Changing a nanobody against a Deinococcus VRR-NUC protein

The target was a VRR-NUC domain-containing protein from Deinococcus.

Target sequence: MDLTEAETEAQISDILIRHGWYPVKTDAALVIRGRGRVPRSHIPQGFPDMTYLLALSGTPLCLAALVETKTVTGKLSDAQTAKHAELRDLYGIRTHVLREPAQALALVGEGRRVVGLLRDRQQGRGP

Starting nanobody, numbered sequentially along the chain: QVQLVESGGGLVQPGRSLRLSCAASGYDISSKSSAWYRQAPGKQRELVASILFDDFTYYADSVKGRFTISRDNGKNTVYLQMNSLKPEDTAVYYCNVDAGKYWGQGTQVTVSS

Predicted starting complex, target first:
Amino acid sequence: MDLTEAETEAQISDILIRHGWYPVKTDAALVIRGRGRVPRSHIPQGFPDMTYLLALSGTPLCLAALVETKTVTGKLSDAQTAKHAELRDLYGIRTHVLREPAQALALVGEGRRVVGLLRDRQQGRGP
Amino acid sequence: QVQLVESGGGLVQPGRSLRLSCAASGYDISSKSSAWYRQAPGKQRELVASILFDDFTYYADSVKGRFTISRDNGKNTVYLQMNSLKPEDTAVYYCNVDAGKYWGQGTQVTVSS
């Protein structure tokens, strides 16, 4: 049973939301304006469609997971490929291409690992 | 060779209980996520319960308070205790380990009068 891209994204979001992540739609939508097409927002072309945020309580920061959802056989567009490479190569920012909702559990686990290390340090248990 | 073998499914009356087991071989599940998914005919597969590396558990709203996921690292096995079963729990239940990496073949649960 193959999910559509939208169905896959919805299930990924449900998993992450129920584990405390806040979802933000970060796709660059194009609209007709005058004689050309421009982004409706200032989101860069090819940026991952979803950004999920997780609190780091007791700090001024949060975690962010940048997620592009594809079907099992779906391919990244040229714009997506280029943007993911830019984020990785120039900024060291990882992006995640998820094709199956269960893969979201890996992000949940990583977030809990980081939060756990932070809690240990705040309680004087870390190095 | 990694294998996940589900067992414990069957036909039961509403209000009864079943315990599903997922025995893993060829892969140590103790530091990984494990989950149970289900799929009813004509419906999308849905996450039912998960247990993470740190024993943090999650349950779908439709099963919370009735189902319990657990793990026995000594037996390399994940369980789903299903109490107060309802007809809407009828589905094929799939074991998943390591965030979608490994899947069992599924076990049928049918709740019918």

Every structure and binding outcome here is a prediction from a modeled interface, not a measurement.

The first design made the change S50L in the binder's CDR2, where serine lay against the target's L105. Probably, S50L left the binder holding the target far less tightly than the starting design did. No reliable bound arrangement emerged, so there were no new contacts to read. Leucine beside leucine is chemically reasonable, but its branched shape may have fitted this space poorly.

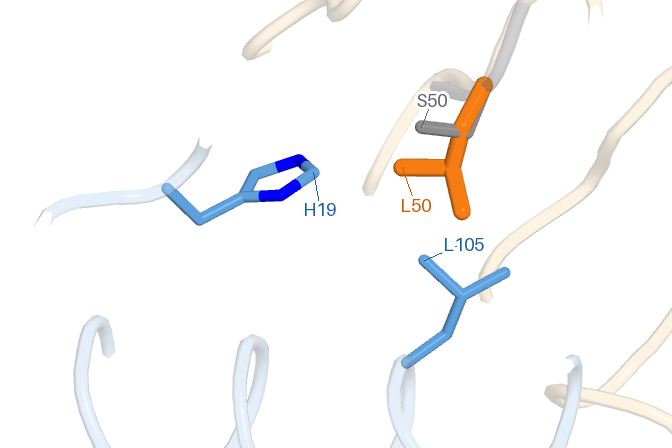
S50L near the target's H19 and L105, with the old side chain in gray, the new one in orange and target residues in blue. Only one of the repeated predictions is pictured each time, with dashes for its possible hydrogen bonds; the discussion ignores those that don't recur across predictions.

The next design tried Y59F, at a CDR2 tyrosine that only grazed the target's R18. With Y59F, the binder was predicted to grip the target about the same. Phenylalanine grazed R18 too, suggesting that the hydroxyl had contributed little. The starting design remained the incumbent, the best so far and the base for further changes.

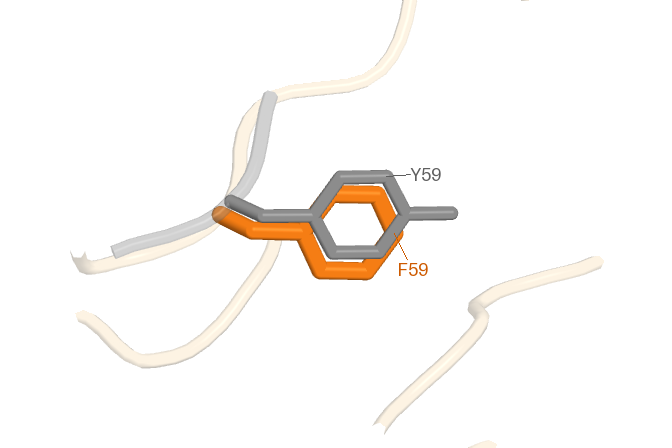
Y59F, with no target residue close enough to be drawn.

D54Y and F56L were then made together in CDR2. D54 had formed a salt bridge with the target's R112, while F56 rested against the target's H19 and R112. The predicted effect on binding was strongly detrimental, and the model could not place the binder with confidence. The pair removed a negative charge and an aromatic face from around one arginine, and either loss could have been responsible.

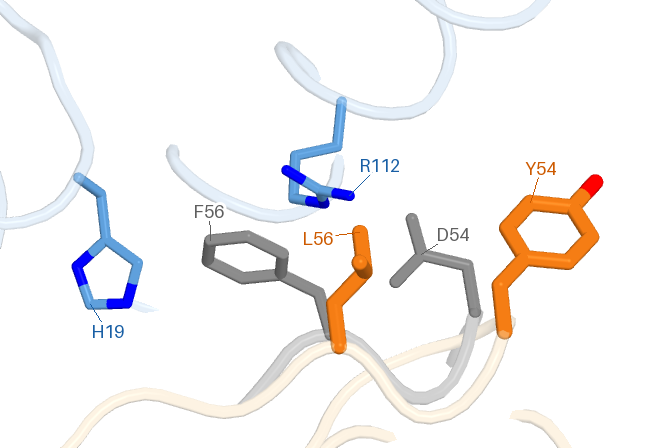
D54Y and F56L beside the target's H19 and R112.

Another design combined Y58Q in CDR2 with N96F in CDR3. Y58 had hydrogen-bonded to the target's R18 and leaned on R18 and H19, whereas N96 only brushed the target's A102 and L105. Predicted affinity, with the incumbent as reference, decreased sharply. No trustworthy complex was obtained, and the cost could not be assigned to either change.

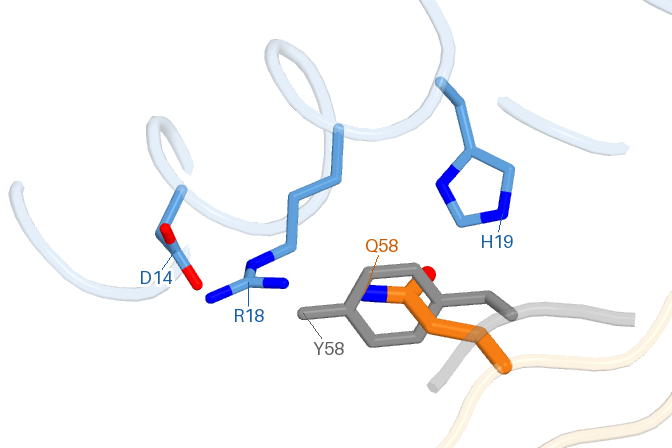
Y58Q with the target's D14, R18 and H19.

L52I altered a CDR2 leucine that sat against the target's V108. It was a large loss for predicted binding, and left the binder without a convincing position on the target. Isoleucine matches leucine in size and hydrophobicity but branches closer to the backbone, so shape probably mattered here, either at the contact or within the loop.

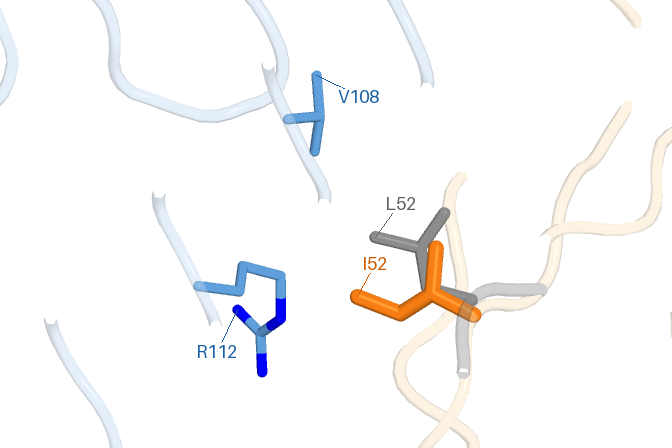
L52I near the target's V108 and R112.

I29L and L52D came next. I29, in CDR1, had no lasting contact with the target, while L52 supplied the contact with the target's V108. Probably, the pair left the binder attached far less tightly. Again no dependable complex emerged. A charged aspartate would be a poor neighbor for valine, although I29L could also have disturbed the binder's own structure.

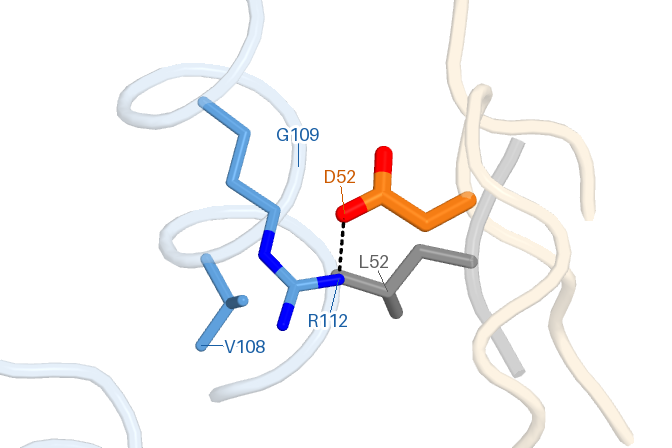
L52D with the target's V108, G109 and R112.

The following design paired S50Y with Y58F, both in CDR2. S50 had touched the target's L105, and Y58 had contacted the target's H19 and hydrogen-bonded to R18. With these changes, the binder was predicted to grip the target better, and this design became the incumbent.

Y50 kept the L105 contact and added a hydrogen bond to H19, while F58 simply lay against R18. The binder's S33 also reached L105, and its Q44 traded contacts with the target's L3, E7 and Q11 for one with M1. Tyrosine can cover a hydrophobic side chain while offering a hydroxyl to a polar one, which may explain the gain, though neither change was tested alone. Position 50 evidently had room for a large residue, so bulk alone had not explained the leucine result.

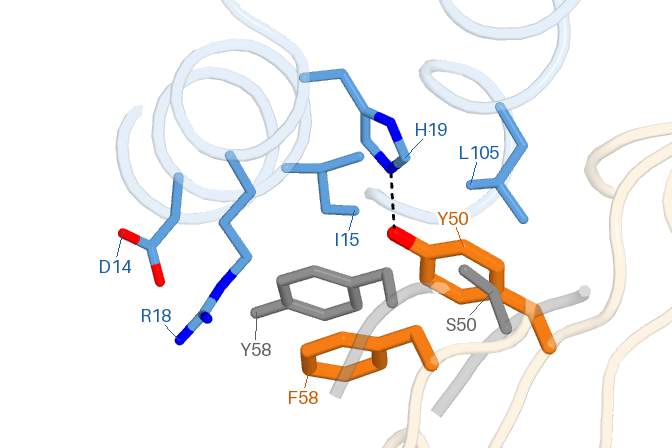
S50Y and Y58F among the target's D14, I15, R18, H19 and L105.

On that background, S33M in CDR1 was combined with F53N in CDR2. S33 had met the target's L105, and F53 had spread across the target's G109, R112 and R113. The effect on computed binding was heavily detrimental. M33 reached both L105 and A106, but N53 held no stable contact, and the backbone of the binder's S31 lost its hydrogen bond to R113. Glycine leaves an open patch on a helix that a flat ring can cover, and asparagine was probably too small and polar to substitute.

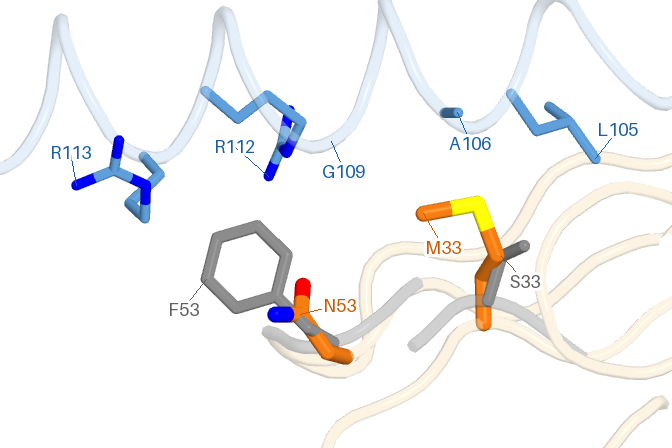
S33M and F53N with the target's L105, A106, G109, R112 and R113.

The next pair was S31Q in CDR1 and N96F in CDR3. S31 had hydrogen-bonded through its backbone to the target's R113, and N96 had only skimmed the target's A102. Predicted affinity increased relative to the incumbent, and both changes were carried forward.

Q31 kept the backbone bond and also bonded to R113 through its side chain, while F96 settled against the target's A102 and Q103. The binder's framework residues Q39 and Q44 gained contacts near the target's N-terminus, but its A99 lost touch with Q103, L105 and A106. Glutamine's longer reach offered a plausible benefit, though the credit could not be divided. N96F had now appeared in both a loss and a gain, a reminder that a paired result belongs to the pair and its background.

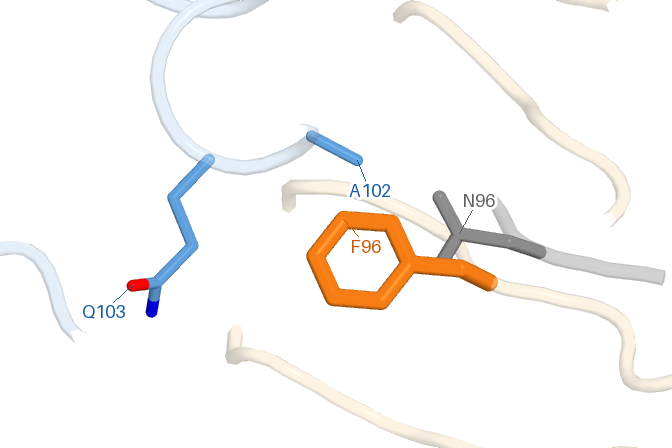
N96F beside the target's A102 and Q103.

D98L replaced a CDR3 aspartate that lay against the target's A106 and hydrogen-bonded to its backbone. This was a major loss for modeled binding. L98 made no persistent contact with the target. Leucine's side chain cannot form hydrogen bonds, so the change probably removed a polar anchor without supplying any packing in return.

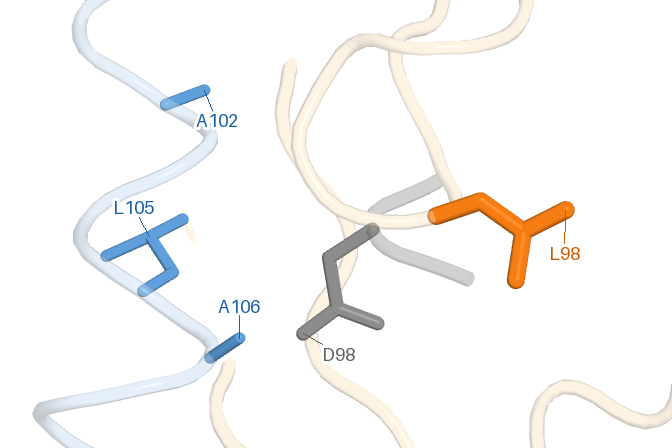
D98L near the target's A102, L105 and A106.

F53L and F56L then exchanged two CDR2 rings for leucines. F53 had covered the target's G109, R112 and R113, and F56 the target's H19 and R112. Probably, these changes left the binder holding on much less tightly. L53 fell out of regular contact and L56 kept only R112, while the binder's Q31 lost its bonding to R113 and its L52 lost contact with R112. Hydrophobicity alone seemed insufficient, perhaps because aromatic faces lie against arginine and histidine better than leucine does.

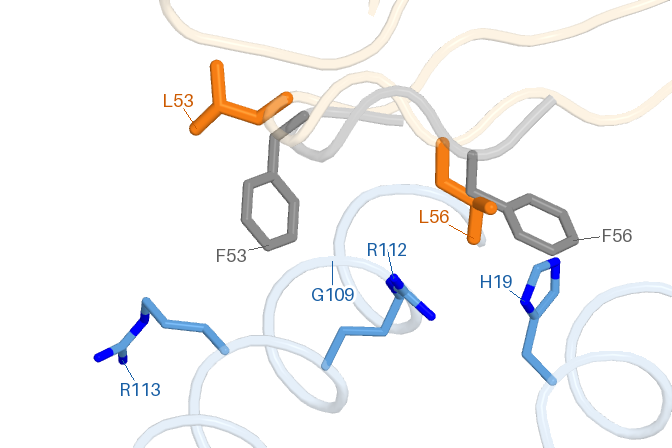
F53L and F56L with the target's H19, G109, R112 and R113.

F58S removed another CDR2 ring, one that rested on the target's R18. With F58S, the binder was expected to grip about the same, and the incumbent kept F58. Serine scarcely reached R18, so that packing apparently added little in this background. A visible contact need not be an important one.

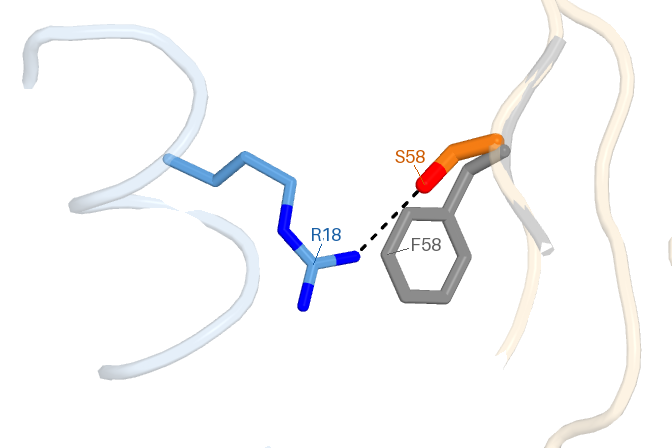
F58S beside the target's R18.

L52D was next made alone, at a point when L52 touched the target's V108 and R112. Its effect on predicted binding was severely detrimental. The binder shifted on the target, and both D52 and D54 formed salt bridges with the target's R113. The binder's Q31 lost its hold on R113 and its S33 left L105. The new charge pairs apparently could not repay the loss of leucine's fit and the disruption around it.

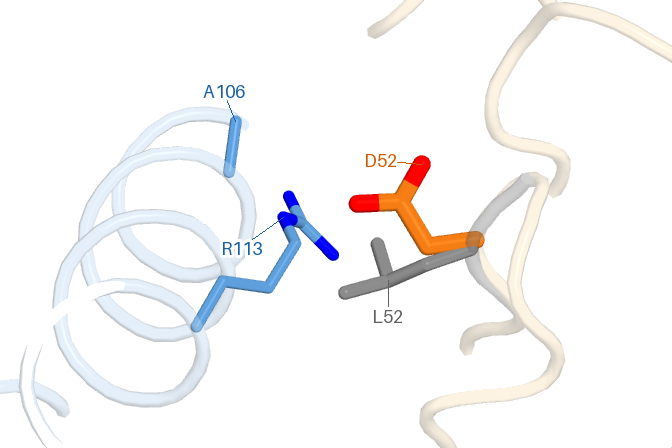
L52D with the target's A106 and R113.

F53N was also tried alone, removing the ring that lay over the target's G109, R112 and R113. Computed affinity decreased against the incumbent. N53 made only glancing contact with G109, and the binder's Q31 again lost its bonding to R113, although its F96 gained the target's E100. This isolated a cost at position 53 and suggested that the ring also helped keep R113 positioned for CDR1.

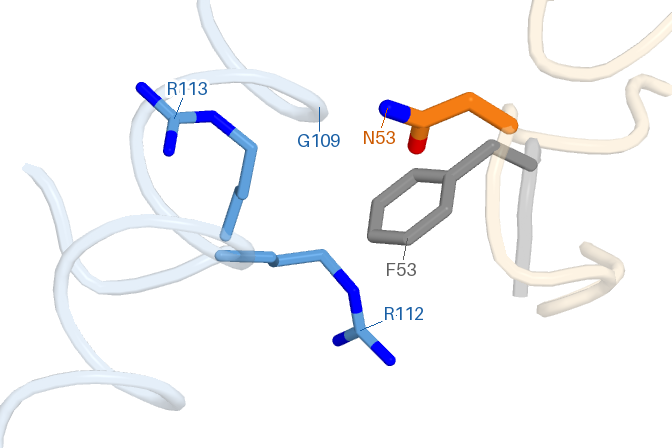
F53N near the target's G109, R112 and R113.

F96L changed the CDR3 residue that pressed against the target's A102 and Q103. It was a gain for predicted binding and gave a new incumbent. L96 hardly touched A102, but the binder's A99 recovered its contacts with the target's Q103, L105 and A106. Meanwhile the binder's L52 no longer packed against V108, nor its D98 against A106. The smaller residue may have let CDR3 settle closer at A99, which would make the benefit indirect.

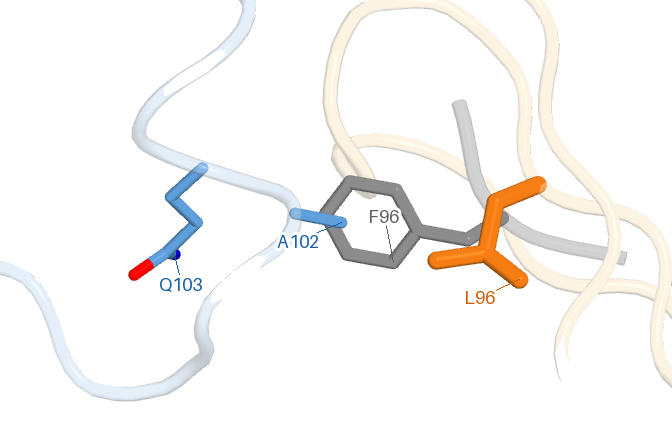
F96L beside the target's A102 and Q103.

A35S in CDR1 was then paired with A99Y in CDR3. A35 had lightly touched the target's L105, and A99 had nestled against the target's Q103, L105 and A106. Probably, the pair left the binder bound far less tightly. S35 still grazed L105, while Y99 kept L105 and A106 but lost Q103. Tyrosine may have crowded the site, or serine may have been unwelcome beside leucine, but these modest contact differences did not explain so large a drop.

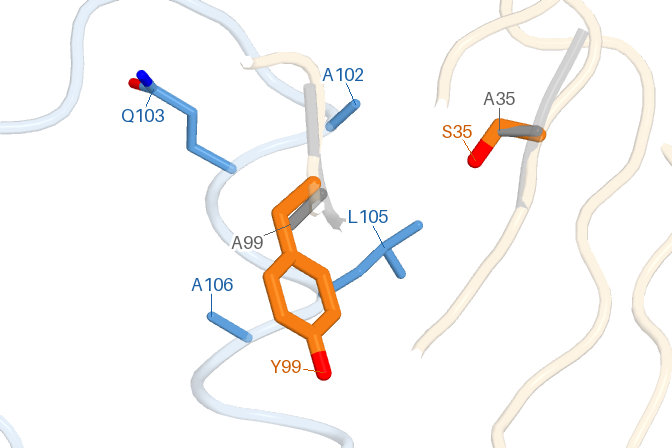
A35S and A99Y with the target's A102, Q103, L105 and A106.

L52F and D54E altered two CDR2 neighbors of the target's R112, against which L52 packed and with which D54 formed a salt bridge. With both changes, the binder was predicted to grip far worse, and no credible bound structure was found. Both replacements were larger than the originals and may have overfilled the space around the arginine.

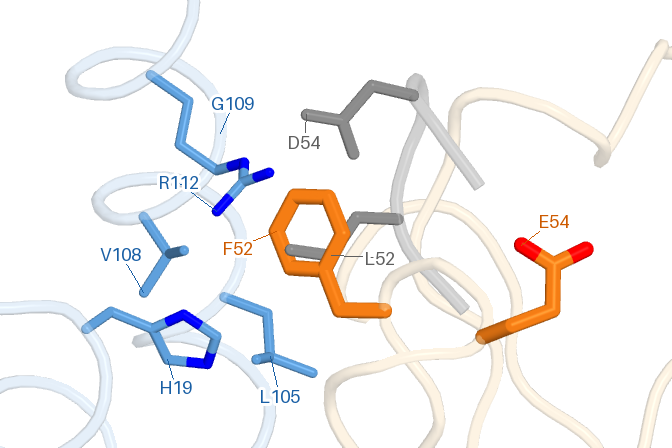
L52F and D54E among the target's H19, L105, V108, G109 and R112.

D54E was then made by itself, lengthening the binder's salt-bridge partner for the target's R112 by one carbon. The predicted effect on binding was strongly detrimental. E54 kept the salt bridge and also packed against R112, but the binder's F53 lost R112 and R113, and its Q31 lost the backbone bond to R113. The longer side chain probably preserved the charge pair at the expense of the surrounding geometry.

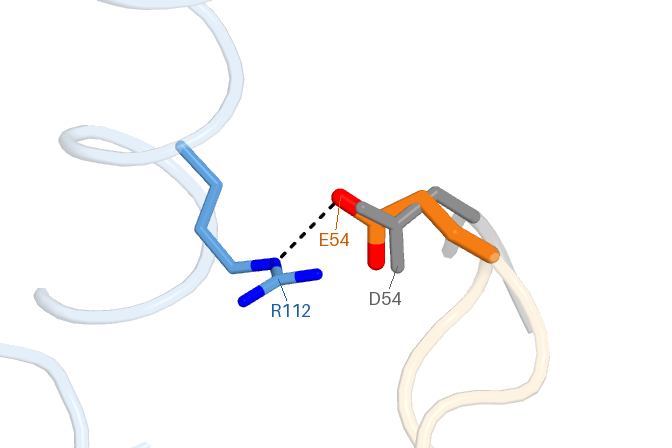
D54E beside the target's R112.

The best design overall was the one produced by F96L, which differed from the start by S31Q, S50Y, Y58F and N96L. It was predicted to bind far better than the starting nanobody, with a confidently modeled interface.

Final sequence: QVQLVESGGGLVQPGRSLRLSCAASGYDISQKSSAWYRQAPGKQRELVAYILFDDFTFYADSVKGRFTISRDNGKNTVYLQMNSLKPEDTAVYYCLVDAGKYWGQGTQVTVSS

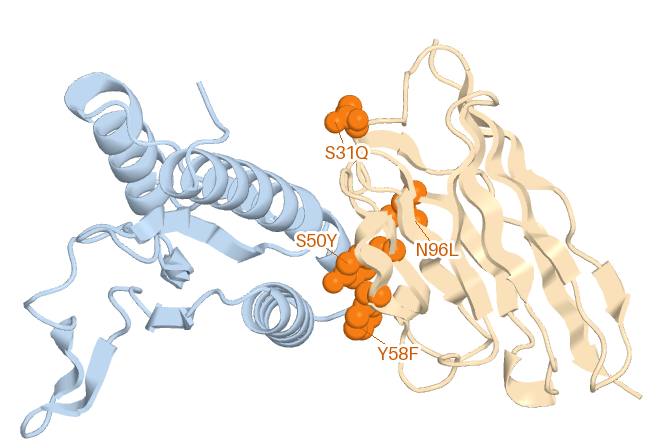
The whole final complex, with the target in pale blue, the binder in pale orange and side chains that differ from the start as orange spheres.

The predictions favored, above all, a precisely shaped CDR2 against the target's G109, R112 and R113. That meant leucine at binder position 52, an aromatic ring at 53 and the short acidic side chain of aspartate at 54. Phenylalanine at 56 was also worth keeping, though it was never changed alone. Glutamine at 31 and tyrosine at 50, each introduced in a favorable pair, supplied hydrogen bonds to the target's R113 and H19, with the tyrosine also covering L105.

Along the target's A102 to A106, the predictions favored a CDR3 with leucine rather than phenylalanine at 96, aspartate at 98 and, less certainly, a small residue at 99. The binder's unchanged framework residues Y37, K43, Q44, R45 and W103 completed the interface around the target's E100, A102 and N-terminus. Binder positions 58 and 59, near the target's R18, tolerated the single changes tried. The changes to avoid were leucine at 50 or 98, removal of the ring at 53, and even conservative replacements at 52 or 54, where similar chemistry did not preserve the modeled fit.